Our starting design was a nanobody of 117 residues, modelled against the B12-binding N-terminal domain of the corrinoid protein DSY3155 from Desulfitobacterium hafniense. Every structure and every effect on binding here came from computation, not from experiment.

The target sequence: MIMSLLDELKQAIIDGDEDIVAELSQKAVDEDLDLVDTVQSGLVKGIEVVGTAWKEGEMFLPDVMMSAEAMKVGLAILEPEIAKKGMSEG

The starting nanobody: QLQLVESGGGLVQAGGSLRLSCTASGSAISMGWFRQGPGKEREFVAVIRVRSGKTYYVDSVKGRFTISRDNAKNTLYLQMNSLKSEDTAVYYCAATTYNDDDVRAYWGKGTRVTVSS

Computed backbone of the complex, before any changes:
Amino acid sequence: MIMSLLDELKQAIIDGDEDIVAELSQKAVDEDLDLVDTVQSGLVKGIEVVGTAWKEGEMFLPDVMMSAEAMKVGLAILEPEIAKKGMSEG
Amino acid sequence: QLQLVESGGGLVQAGGSLRLSCTASGSAISMGWFRQGPGKEREFVAVIRVRSGKTYYVDSVKGRFTISRDNAKNTLYLQMNSLKSEDTAVYYCAATTYNDDDVRAYWGKGTRVTVSS
């Protein structure tokens, strides 16, 4: 199966792999993707899967914590770039 | 329908060591160990993220227990050193799978560890 960058980012959040999240977030910036969509369809969607699984007893709290840390890493890359585009475009 | 089979439990004197194994019938994103002591609720012991290898332990076992995984054998291990009587429990292998937003937890039947003084 071929996965899009946003699908890979979502998977990396679910895996709690902050290094991959950082790499893919920077790639989204470098490729000039829609960064708001990158946050929503990658990071947020990933953390929603994790949060739902935790509420349903299908995922363990330490796993959830690792996914949350990965999301912080992704946001640290994407949010400043979103702000720059908003300022430069007006 | 992930199946998990634990082995390696037994009777050991305090201060001793045991190595638990858990063989999985398929892929998981996370694998770990829980334990249930006599008259107690099941409690978390350790977890490993399959892809990244990152681990987390409950404080009471840090420095004494090591979780690891052999990807080729699809087998999870728990090396338990410096065992104490309070480590006496049934140890359960647990795993989390992920497919198309469906996250599911699976549990083994457990292997008994008894630590004698």

Numbering runs sequentially along each chain, without an antibody scheme. The binder's F34, A94 and W107 gathered around target F60, while its F44, V47 and Y56 rested against target P62. Binder R49 formed a salt bridge with target D63, which also took a hydrogen bond from binder S30, and binder R51 and K54 paired with target D15 and E18. The nanobody's long third loop stretched from target K10, Q11 and I14 across to V49, A53 and E58.

## Leucine at 47

The first replacement was V to L at position 47, where the binder's valine lay against target P62. In the prediction, it left the binder about as sticky toward the target as before. Leucine met target M66 instead, so one hydrophobic contact was probably just traded for another. The starting sequence remained the working design.

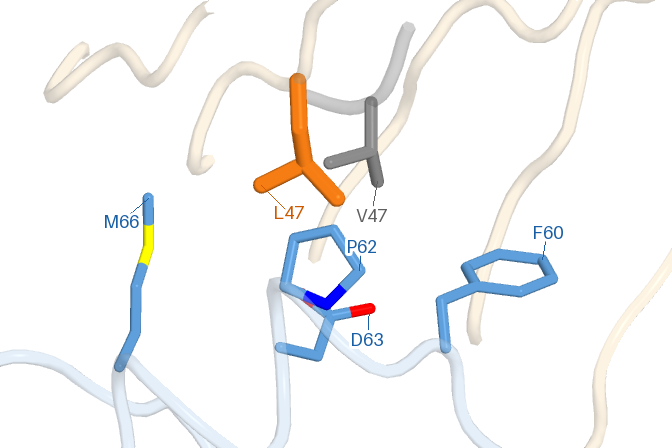
V to L at position 47, with the old side chain in gray, the new one in orange, and target F60, P62, D63 and M66 in blue. Here and below, any dashes link polar atoms that lie close in one sampled model; a bond that most other predictions lack is treated as absent in the text.

## Tyrosine at 105

Next came A to Y at position 105. The alanine sat against target E58 and hydrogen-bonded to it through its own backbone. This variant's predicted engagement with the target fell sharply. It could not be placed reliably, leaving no new contacts to inspect, but a large ring plausibly could not fit where the backbone approached so closely. Alanine stayed.

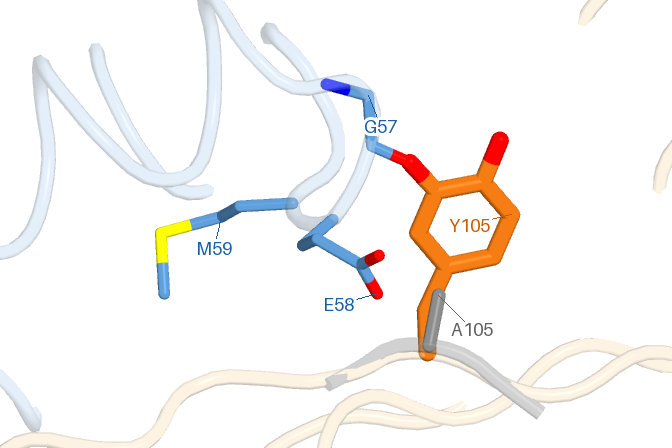
A to Y at position 105, with target G57, E58 and M59.

## Leucine at 96

T to L at position 96 replaced a threonine that only grazed target E58, M59 and F60. The variant was predicted to bind more tightly. Leucine settled against target M59, F60 and D63, suggesting that its longer, nonpolar side chain filled space that threonine had left open. This became the working design.

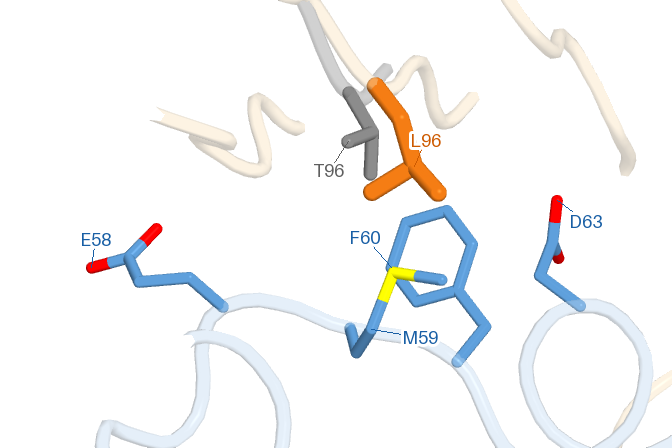
T to L at position 96, beside target E58, M59, F60 and D63.

## Serine at 105

With A to S at position 105, we came back to the alanine, which now touched target F60 as well as E58. The modelled binder was neither more nor less sticky. Serine kept those contacts and added hydrogen bonds to target E58, which perhaps only repaid the cost of taking its hydroxyl out of water. Binder D102 also came near the like-charged target E56. The replacement was not kept.

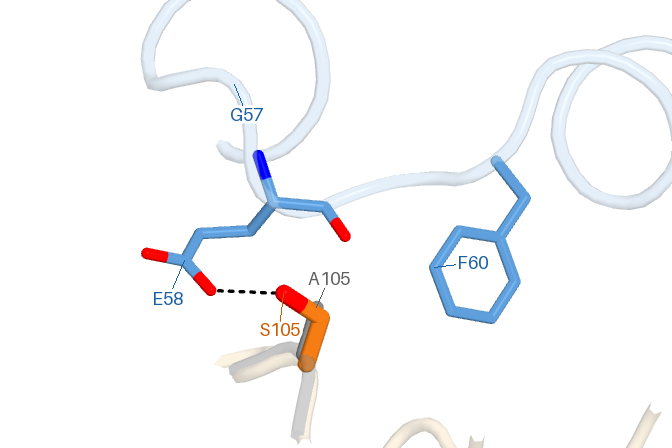
A to S at position 105, near target G57, E58 and F60.

## Phenylalanine at 94

A to F at position 94 enlarged one of the binder residues surrounding target F60. Predicted engagement faded. The new ring still touched F60, but binder L96 lost its contact there, so the ring may have crowded a useful neighbour. Gains elsewhere, including a salt bridge from binder R51 to target D17, apparently did not compensate. The working design kept alanine.

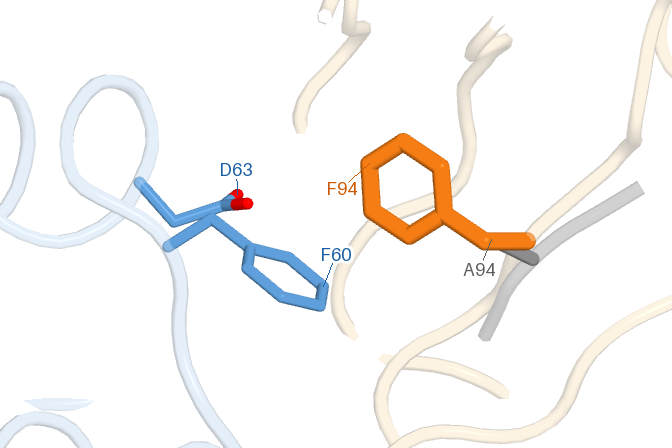
A to F at position 94, with target F60 and D63.

## Leucine at 47, with L96 present

V to L at position 47 came up again, this time in a design whose valine only brushed target P62, D63 and M66. The variant was expected to bind much like the working design. Leucine made fuller contact with target P62 and M66, and the contacts did not explain why that brought no benefit. Valine remained.

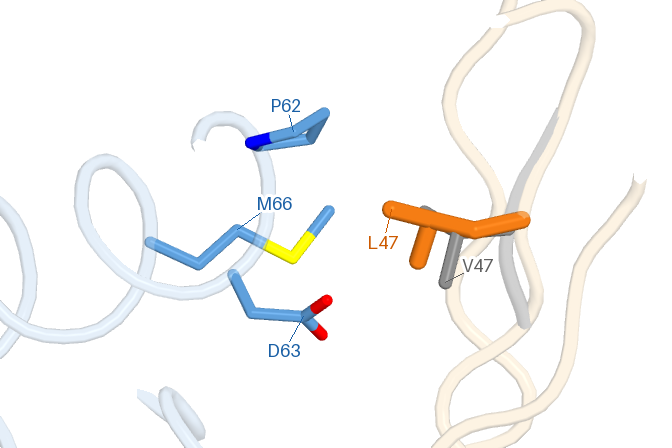
V to L at position 47, beside target P62, D63 and M66.

## Lysine at 104

R to K at position 104 changed an arginine that formed a salt bridge with target E56 and leaned on E58. Computed stickiness was essentially unchanged. Lysine kept the E58 contact but lost the bridge, hinting that this charge pair contributed little. Arginine was retained.

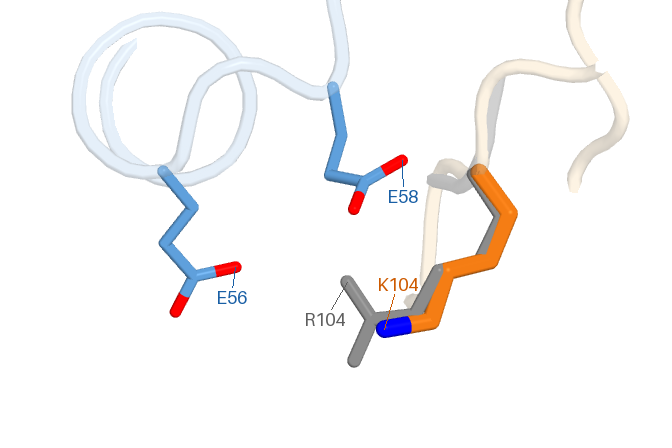
R to K at position 104, with target E56 and E58.

## Asparagine at 49

Then came R to N at position 49. The arginine hydrogen-bonded to the backbone of target D15, lay against D15, D63 and M66, and paired with the charge of D63. Engagement was predicted to weaken. Of those contacts, asparagine held only the hydrogen bond. Being short and neutral, it probably lacked both the reach and the charge this acidic spot favored, and the variant was set aside.

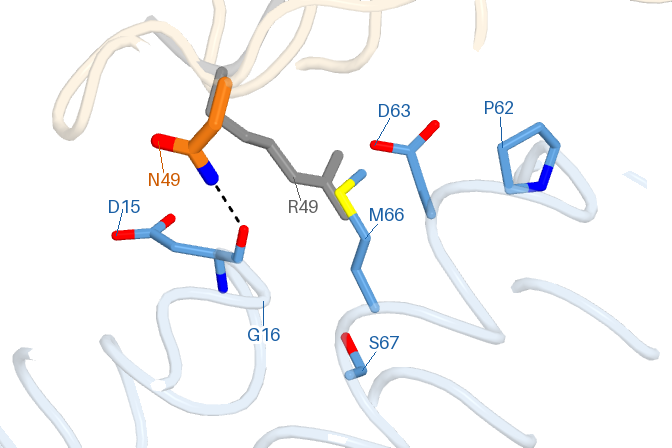
R to N at position 49, among target D15, D63 and M66.

## Tyrosine at 52

S to Y at position 52 put a ring where serine had scarcely reached target D17. The variant was predicted to bind more loosely. Tyrosine made contact with target D17 and I20, but nearby contacts shifted, with binder R49 leaving target M66 and binder Y56 moving from target P62 to the backbone of G16. Accommodating the ring may have cost more than it returned. Serine stayed.

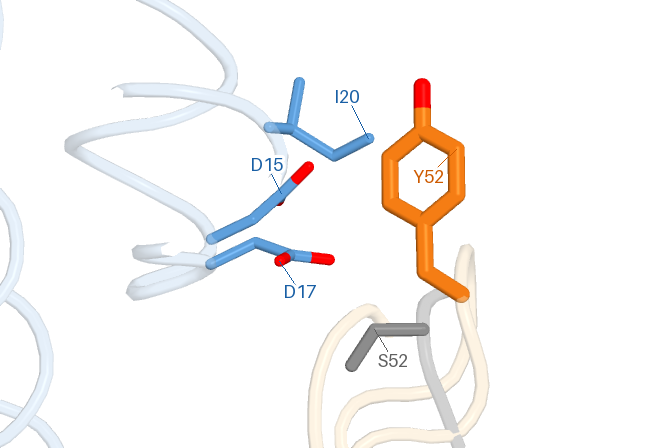
S to Y at position 52, near target D15, D17 and I20.

## Isoleucine at 101

D to I at position 101 removed an aspartate that paired with target K10 and rested on V49. In the model, the binder stayed about equally sticky. Isoleucine gave up the salt bridge and hardly touched V49, suggesting that neither contact carried much weight. The working design was unchanged.

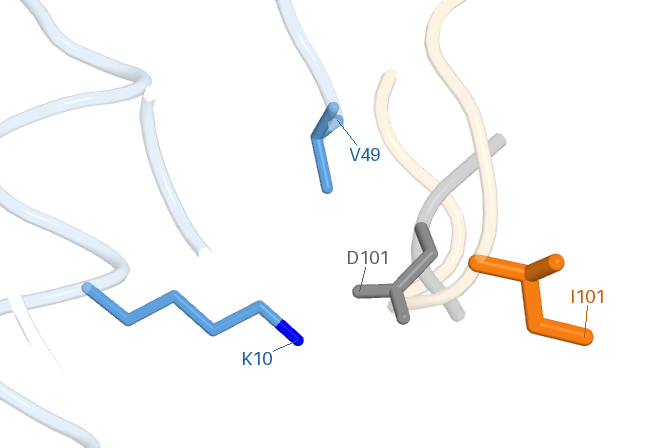
D to I at position 101, with target K10 and V49.

## Serine at 104

R to S at position 104 took both length and charge from the residue bridging to target E56 and touching E58. Predicted engagement held steady. Serine lost the bridge and only skimmed E58, while binder R49 gained a bridge to target D17. Taken with the lysine variant, this suggested a tolerant position, though arginine was carried forward.

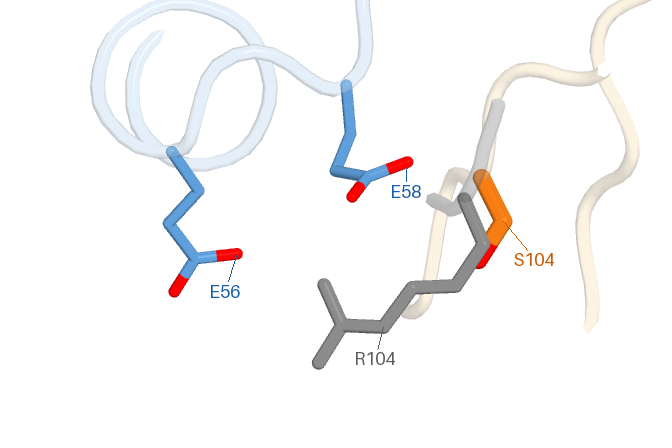
R to S at position 104, beside target E56 and E58.

## Phenylalanine at 103

V to F at position 103 replaced a valine whose only close partner was target A53. This variant was computed to bind less tightly. Yet phenylalanine reached a whole hydrophobic patch on the target, made of I14, V49, V50, A53 and M59. Those contacts alone did not explain the loss, but the rigid ring may have been too bulky to sit there comfortably. The replacement was dropped.

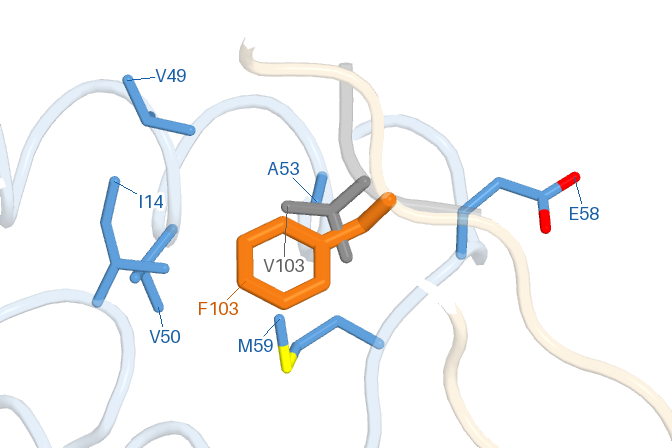
V to F at position 103, among target I14, V49, V50, A53 and M59.

## Lysine at 49

R to K at position 49 offered a different positive side chain where arginine spanned target D15, D63 and M66. It made the binder stickier in the prediction. Lysine preserved the D63 salt bridge, the hydrogen bond to the D15 backbone and the contacts with D15 and M66, though it no longer pressed against D63. No new contact accounted for the gain; perhaps its smaller charged tip fitted more easily. K49 joined L96 in the working design.

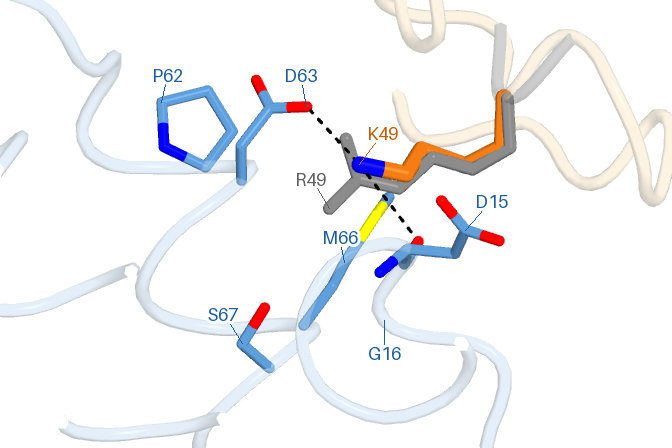
R to K at position 49, with target D15, D63 and M66.

## Serine at 105, with K49 present

A to S at position 105 was tried on this new background, where alanine still touched target E58 and F60 and made its backbone hydrogen bond to E58. Modelled engagement stayed level. Serine again added hydrogen bonds to target E58, and binder R104 formed a salt bridge with it too. Competition from water may have cancelled these polar gains, and alanine was kept.

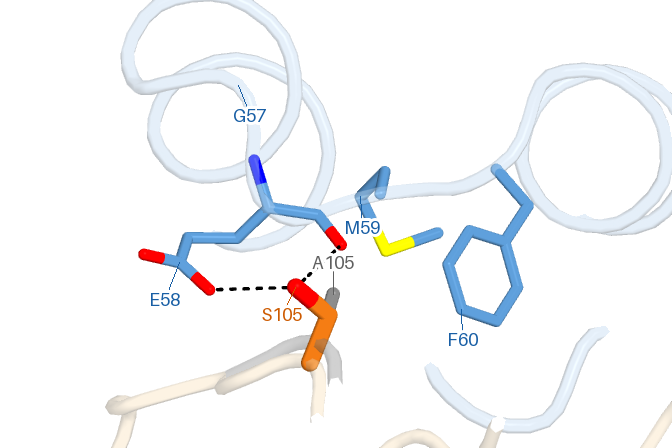
A to S at position 105, beside target E58, M59 and F60.

## Isoleucine at 103

V to I at position 103 added a single carbon to the side chain resting on target A53. The variant was predicted to bind slightly more tightly. Isoleucine kept A53 and reached target V49, V50 and M59, while binder Y56 regained target P62. It covered much of the same patch as phenylalanine, presumably without the strain of fitting a ring. I103 entered the working design.

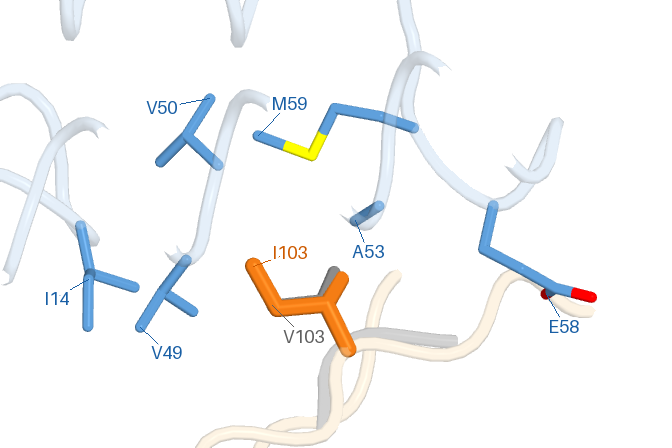
V to I at position 103, among target V49, V50, A53 and M59.

## Asparagine at 29

I to N at position 29 put a polar group where isoleucine lightly brushed target I14 and D15. Expected stickiness hardly moved. Asparagine only grazed target D15, which lost its salt bridge with binder R51 and its packing with K49. Binder Y98 and I103 gained contacts with target D15 and I14, respectively, so the shifts may have balanced. Isoleucine stayed.

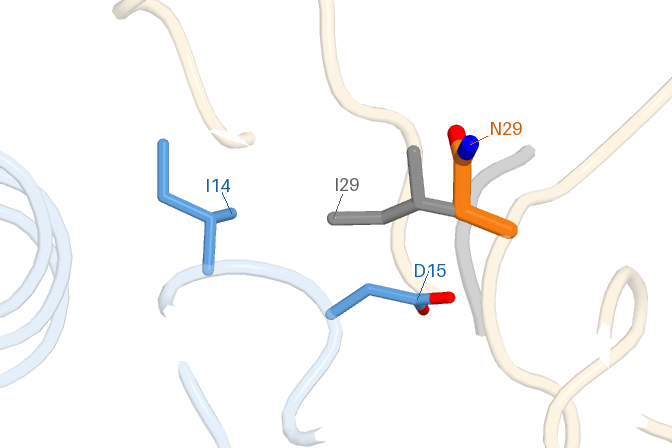
I to N at position 29, near target I14 and D15.

## Serine at 105, with I103 present

A to S at position 105 returned, with alanine still bonded through its backbone to target E58 and lying against E58 and F60. Engagement was predicted to remain steady. The same extra hydrogen bonds to E58 appeared, and binder Y98 reached target V49. The hydroxyl again seemed to fit without adding anything, and it was not adopted.

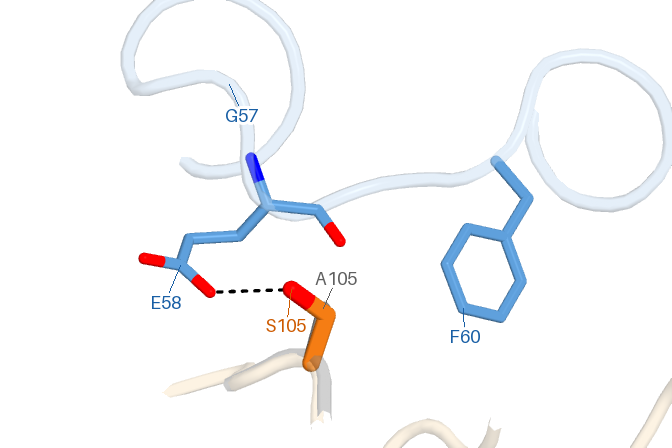
A to S at position 105, with target G57, E58 and F60.

## The resulting design

The best design carried T to L at position 96, R to K at position 49 and V to I at position 103. It was predicted to bind far better than the start, with a confidently modelled interface.

Its sequence: QLQLVESGGGLVQAGGSLRLSCTASGSAISMGWFRQGPGKEREFVAVIKVRSGKTYYVDSVKGRFTISRDNAKNTLYLQMNSLKSEDTAVYYCAALTYNDDDIRAYWGKGTRVTVSS

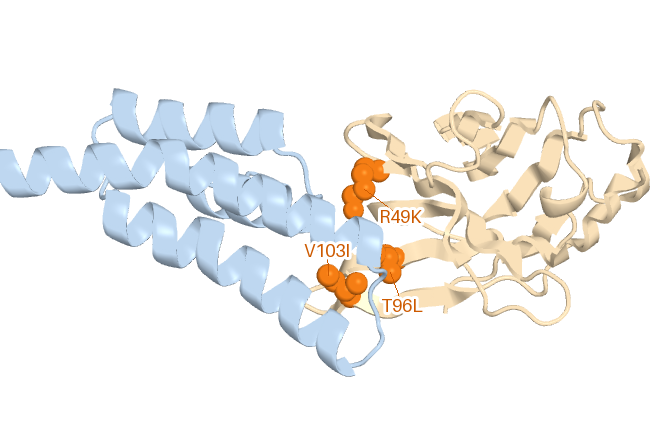
The whole final complex, with the target in pale blue, the binder in pale orange and the side chains that differ from the start as orange spheres.

So what did this target want from a binder? The predictions favored medium-sized aliphatic side chains against its hydrophobic surface: leucine at binder position 96, on target M59 and F60, and, by a smaller margin, isoleucine at 103, on target V49, V50, A53 and M59. At binder position 49 they favored a long, positive side chain able to reach target D63, with lysine ahead of arginine. The binder's aromatic F34 and W107 held target F60, and its F44 and Y56 held target P62, although none of these was tested by replacement.

Binder position 105 did best when small, as alanine or serine, with its backbone bonded to target E58. Positions 29, 47, 101 and 104 tolerated the replacements tried, and extra contacts or hydrogen bonds did not guarantee a gain. What the predictions advised against was a short, neutral residue at binder position 49, or a bulky aromatic ring at 52, 94, 103 and, above all, 105.